# Fitting a nanobody to an acidic loop of a Kushneria lipoprotein

Acidic side chains and exposed backbone are comfortable in water, and a binder that covers them must repay the cost of displacing it. This site sets such a loop beside aromatic and aliphatic residues. The target is an ABC-type transport auxiliary lipoprotein component domain-containing protein from Kushneria, and the binder is a nanobody.

Target sequence: MMKQLLHASYRSAALVMVALLAGCAGQATEFHRYTLPLADQRPAEPGVSLPDSAPTVAVSSVRLADYLDGQGVVYQTSDIEVNEAQTNLWADNLSAQLTRSLQRTLGDQLSDHRVLGETLAGDRADTGVRVTLSRFQGRYDGLAVLAGQYQLRDAGGNLLTQQHFDLQRPLEDDGYPALVRTLSQGWESVGEQIAAEITRQERSNAGADASANRSPAPSTQSAPAGSPRGTDGS

Starting nanobody: ELQLVESGGGLVQAGGSLTVSCAASGFPFSRFVMHWSRQAPGKERELVATIKSYGSTKYADTVKGRFTISRDNAKNTLYLQMNSLKPEDTAMYYCARRDQFDGDLYYWGQGTQVTVSG

The two are predicted to dock like this:
Amino acid sequence: MMKQLLHASYRSAALVMVALLAGCAGQATEFHRYTLPLADQRPAEPGVSLPDSAPTVAVSSVRLADYLDGQGVVYQTSDIEVNEAQTNLWADNLSAQLTRSLQRTLGDQLSDHRVLGETLAGDRADTGVRVTLSRFQGRYDGLAVLAGQYQLRDAGGNLLTQQHFDLQRPLEDDGYPALVRTLSQGWESVGEQIAAEITRQERSNAGADASANRSPAPSTQSAPAGSPRGTDGS
Amino acid sequence: ELQLVESGGGLVQAGGSLTVSCAASGFPFSRFVMHWSRQAPGKERELVATIKSYGSTKYADTVKGRFTISRDNAKNTLYLQMNSLKPEDTAMYYCARRDQFDGDLYYWGQGTQVTVSG
Repeated sequence: MMKQLLHASYRSAALVMVALLAGCAGQATEFHRYTLPLADQRPAEPGVSLPDSAPTVAVSSVRLADYLDGQGVVYQTSDIEVNEAQTNLWADNLSAQLTRSLQRTLGDQLSDHRVLGETLAGDRADTGVRVTLSRFQGRYDGLAVLAGQYQLRDAGGNLLTQQHFDLQRPLEDDGYPALVRTLSQGWESVGEQIAAEITRQERSNAGADASANRSPAPSTQSAPAGSPRGTDGS
Repeated sequence: ELQLVESGGGLVQAGGSLTVSCAASGFPFSRFVMHWSRQAPGKERELVATIKSYGSTKYADTVKGRFTISRDNAKNTLYLQMNSLKPEDTAMYYCARRDQFDGDLYYWGQGTQVTVSG
């Protein structure tokens, strides 16, 4: 009689435990995690196998406005309000993804350059790239928005140029996947712009170096005779 | 304020055709994906057709080949051309826009009744 009562009580407790577990299983939240396509692929240091004599571009970590530096994809709900998605997240740190994607775009555009992260480049960079991103978001009017600035610096750390960008791109579809794809395409466009500016700065420096080398007077001017016939060094 | 106003419903014979339309206002219509949904008596709403801002379309299997969704962005108007109508197409038809970032939230109007006899 006692064993039967204990078994009945034990079975009733087991049924209650199963019912509680079944109730909890019906409340699972589904998360979606996104990568930027170029950031999720092969190593981020394009051209690292090039010789040390190849021009080197050092890419600093992309700086983000504070409200972008979270896990959720950001969208703007009014002129003055932004929200961060609760269940649609970046799969990795957004700054790291943007930096890897930028390195890949620069490597594709500048195939004769070593494109390295700032740490790997050390003091050997011919050009430094610094980007600050102030907007990287969906907007309530059906656009994706990328806004910010970049700086190019020479080997001595001197500012070569600072450029602003403000890109607005229509979304192809509803939802976060379309937003992430459109933002990624916009970021690739920024990278292409930076690559073109690097090339322009390299041409300006080459022209300036050629001009500076045209005028050296010969060392024979230290003799007491009159001035040299020409000022150009040939 | 976002508004969607359906029209053009009515009674039609099986095998016949009907076009319903939806006038949209209060948002940049040309930038948004638009949908037609329907609700038959005693059933849940179902998605019928989708058209993207660029004009790419998708259809439910039950209407594919018979229904055509289209849009006129200059007039902020969405259309559904329904051909080869069957009695099972009888439903209230709703123009809809889904929230861009909350896939469970829809905006739709009062609907227009389509009744297929025979």

All structures and binding effects here are inferred by computation, not measured. Numbering runs sequentially along each chain, with no antibody scheme. Each mutant is compared with the template, the best design so far.

## S53T

What does an extra methyl group do at this CDR2 position?

Result: S53T is expected to help. Serine only grazes target L171 and E172, whereas threonine hydrogen-bonds to the L171 backbone. Its branched side chain may hold the hydroxyl in a useful orientation. The mutant becomes the template.

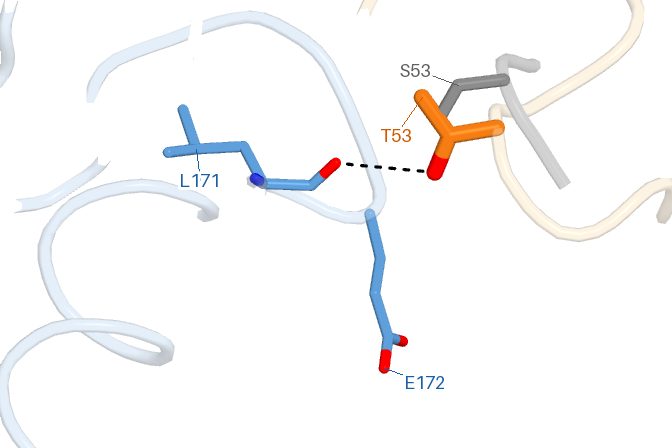
S53T beside target L171 and E172, with the old side chain gray, the new one orange and the target blue. In every panel, a dashed line is a polar contact in that particular model; the text follows the consensus of the predictions, so the two can differ.

## F32L

Can leucine stand in for an aromatic ring in CDR1?

Result: F32L is expected to hurt badly. Phenylalanine rests against target D141 and G142, while leucine merely brushes G142. A flat ring probably covers this turn better than a shorter, forked chain.

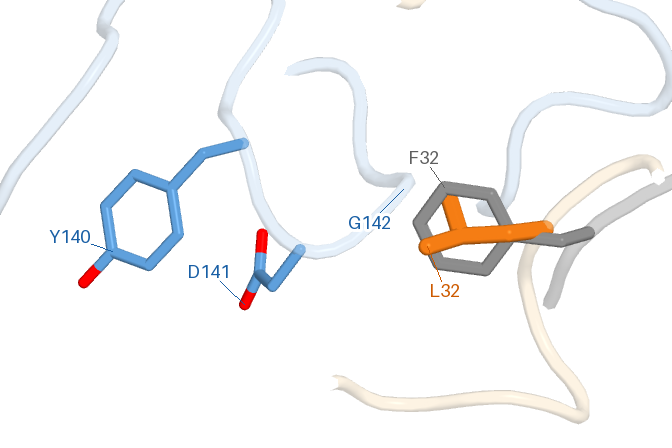
F32L with target Y140, D141 and G142.

## V33I/F101W

What if two hydrophobic residues, in CDR1 and CDR3, grow together?

Result: This mutant is expected to be a much weaker binder. In the template, V33 lies against target D173 and D174, and F101 against target Y75, Y176 and L179. The mutant cannot be placed reliably. Crowding is plausible, but neither change can be blamed alone.

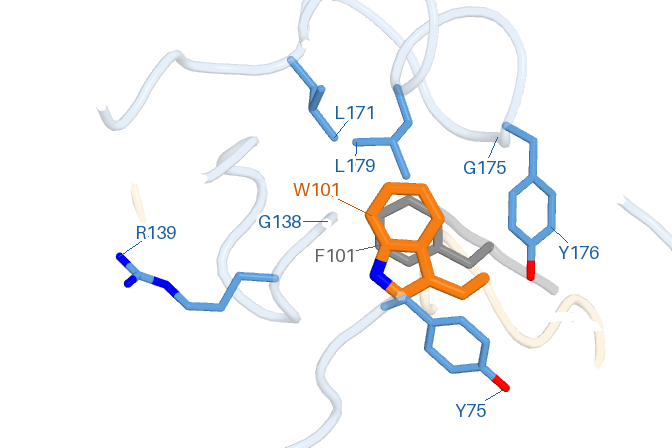
F101W with target Y75, G138, R139, L171, G175, Y176 and L179.

## Q100R

How does a positive charge fare here in CDR3?

Result: Q100R is expected to hurt greatly. The backbone of Q100 hydrogen-bonds to that of target G175, and with arginine no dependable binding mode emerges. Nearby target R139 might repel it, though the contacts cannot settle this.

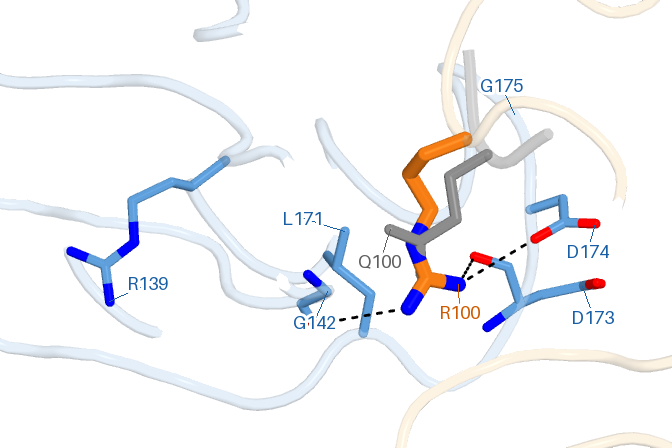
Q100R with target R139, G142, L171, D173, D174 and G175.

## F101M

What happens when a CDR3 ring becomes a flexible chain?

Result: F101M is expected to be a much stronger binder, and becomes the template. Methionine keeps the contacts with target Y75, Y176 and L179 and adds G175. Elsewhere, binder Y54 gains a hydrogen bond to the backbone of target P170. A pliable side chain may let the whole nanobody seat better.

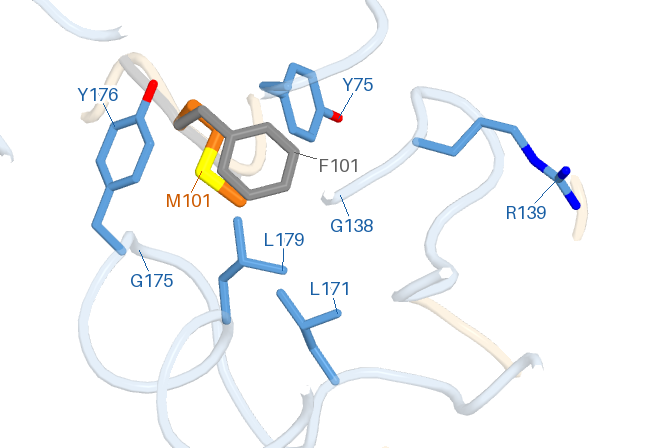
F101M with target Y75, G138, R139, L171, G175, Y176 and L179.

## V33P/M101F

How does proline in CDR1 combine with phenylalanine back in CDR3?

Result: The pair is expected to hurt. Position 33 still meets target D173 and D174, and 101 still meets Y75, G175, Y176 and L179, so the contacts offer no explanation. The loss fits the earlier preference for methionine, but proline's share is unknown.

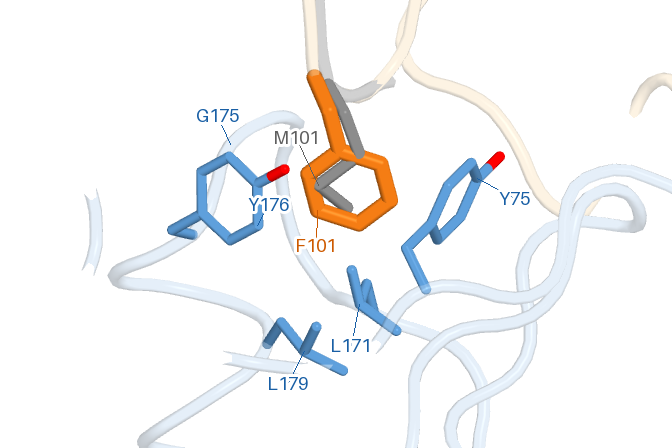
M101F with target Y75, L171, G175, Y176 and L179.

## D99T

What comes of removing a CDR3 acid near the acidic loop?

Result: D99T is expected to hurt severely. Aspartate only skims target D174, and threonine makes no lasting target contact. Binder H35 and R98 gain contacts with D174, but Y54 loses its bond to target P170. D99 may work indirectly, by shaping CDR3.

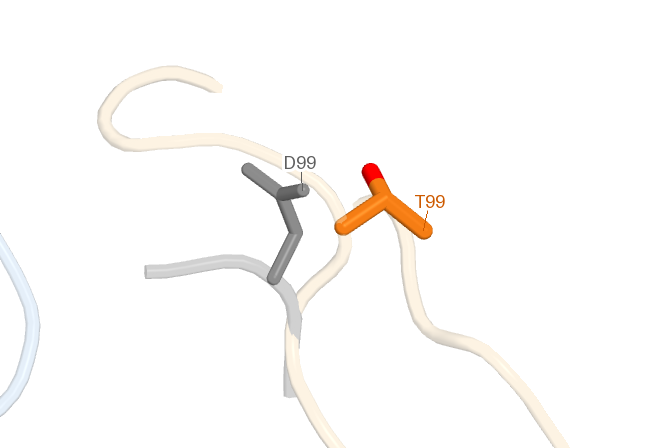
D99T, with no target residue close enough to draw.

## T53R

How does arginine compare with threonine in CDR2?

Result: A much weaker binder is expected from T53R. In this template, threonine hydrogen-bonds to the backbone of target L171 and E172. Arginine trades those bonds for contact with P170, and binder Y54 loses its own bond there. A short hydroxyl side chain seems to fit this exposed backbone better.

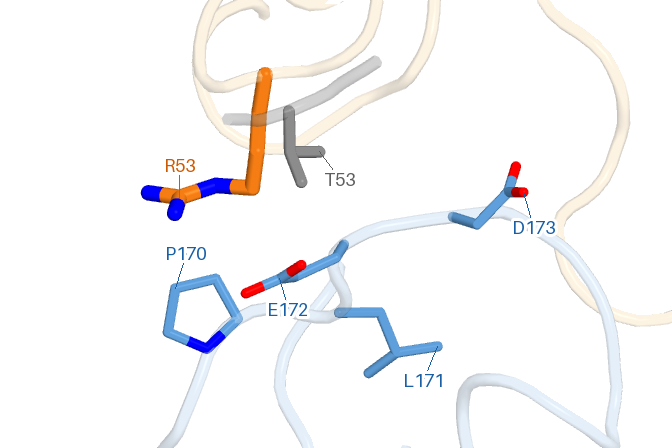
T53R with target P170, L171, E172 and D173.

## F32S/Y54I

What if CDR1 and CDR2 each exchange a ring for something smaller?

Result: Together the changes are expected to hurt badly. Serine gives up the contacts with target D141 and G142. Isoleucine still touches target E172 but lacks the hydroxyl to bond with P170. A new hydrogen bond from binder Q100 to target Y75 apparently cannot compensate, and the two costs cannot be separated.

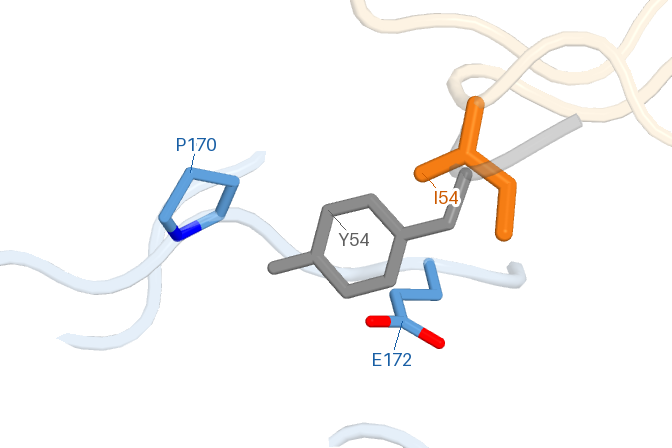
Y54I with target P170 and E172.

## H35R/G103D

What follows from adding a base to CDR1 and an acid to CDR3?

Result: The pair is expected to help, and both changes join the template. Histidine scarcely reaches target D174, whereas arginine forms a salt bridge with it, as binder R98 now does too. Position 103 has no consistent target contact before or after. Charge pairing is the likely cause, though neither change is tested alone.

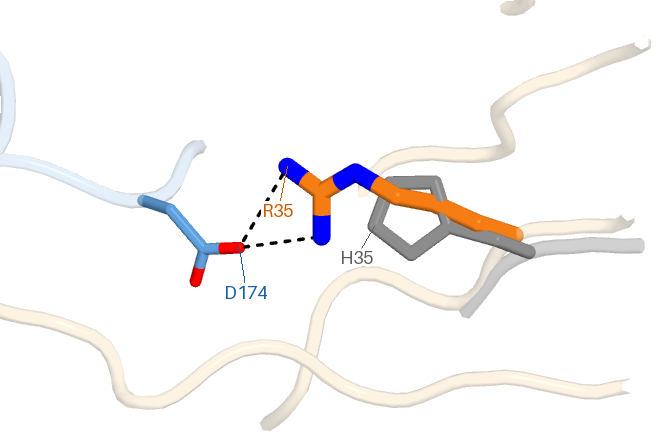
H35R with target D174.

## Q100Y/M101F

How do two adjacent rings fare in CDR3?

Result: This mutant is expected to be a weaker binder. Tyrosine keeps the backbone bond to target G175 and adds contacts with G142, L171, D173 and D174. Phenylalanine also touches more of the target than methionine. However, binder F32 leaves target G142, and binder T53 and Y54 lose bonds to the E172 and P170 backbone. Bulk in CDR3 may pull the other loops out of place.

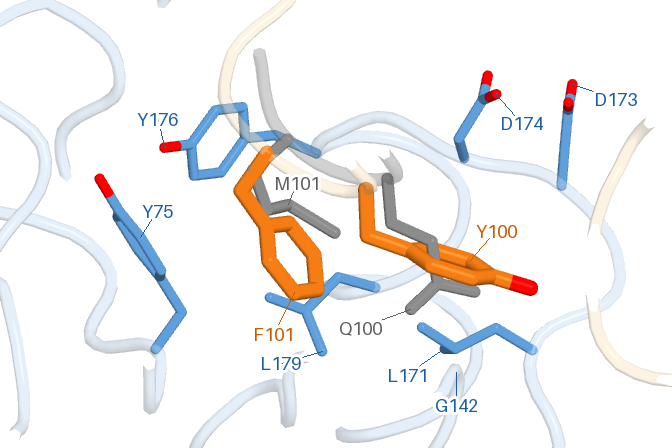
Q100Y/M101F with target Y75, G142, L171, D173, D174, Y176 and L179.

## V33R

What does another arginine do in CDR1?

Result: V33R is expected to hurt greatly. Valine sits against target D173 and D174, yet arginine leaves the complex without a trustworthy arrangement. The space is probably too tight, whatever the charge attraction.

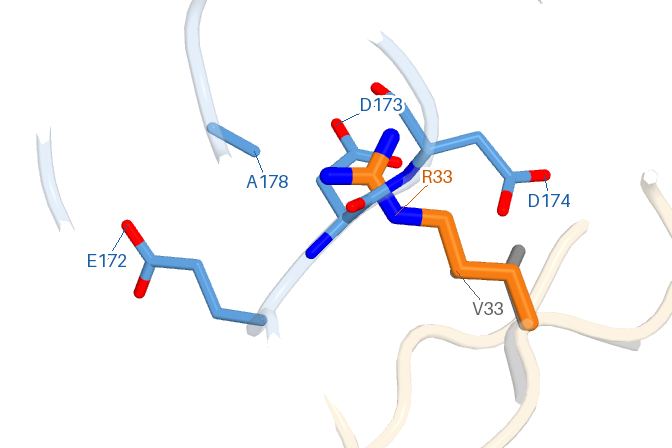
V33R laid onto the template's pose, with target E172, D173, D174 and A178.

## R31D

What if a CDR1 charge is reversed?

Result: R31D is expected to be a far weaker binder. Arginine forms a salt bridge with target D141, hydrogen-bonds to its backbone and touches L143. With aspartate, the nanobody's placement becomes uncertain, plausibly because two acids now face each other.

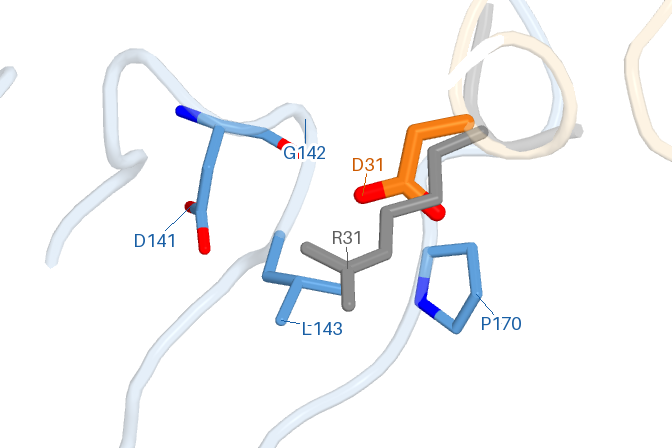
R31D laid onto the template's pose, with target D141, G142, L143 and P170.

## F32K

Can lysine take the place of the ring in CDR1?

Result: F32K is expected to hurt severely. Lysine swaps the packing against target D141 and G142 for a hydrogen bond to the Y140 backbone. Binder Q100 gains contacts, but R31 loses its salt bridge, and T53 and Y54 each lose a bond to the target backbone. As with leucine, the missing ring seems costly.

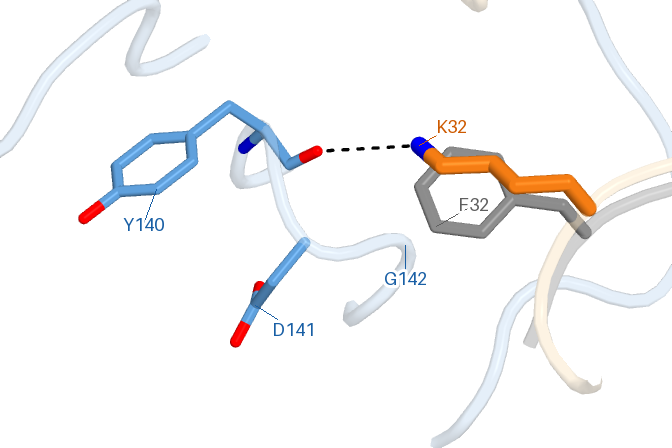
F32K with target Y140, D141 and G142.

## S53T/H35R/F101M/G103D

The best design carries these four changes and is expected to be a much stronger binder than the start, with a confidently predicted interface.

Final nanobody: ELQLVESGGGLVQAGGSLTVSCAASGFPFSRFVMRWSRQAPGKERELVATIKTYGSTKYADTVKGRFTISRDNAKNTLYLQMNSLKPEDTAMYYCARRDQMDDDLYYWGQGTQVTVSG

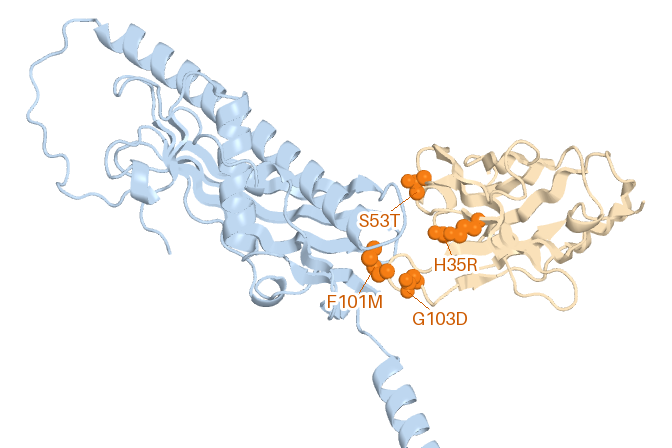
The final complex, with the target pale blue, the binder pale orange and the side chains changed from the start as orange spheres.

The predictions favor positive charge at particular places: binder R31 against target D141, K52 against D173, and R35 and R98 against D174. They also favor hydroxyl-bearing T53 and Y54 along the target backbone from P170 to E172, with binder Q100 bonding backbone to backbone with G175.

For packing, they prefer a ring at binder position 32, compact valine at 33, and flexible methionine at 101 against target Y75, Y176 and L179. They favor keeping binder D99 despite its marginal contact. They weigh against arginine at 33, 53 or 100, an acid at 31, and CDR3 bulk that gains contacts at the other loops' expense.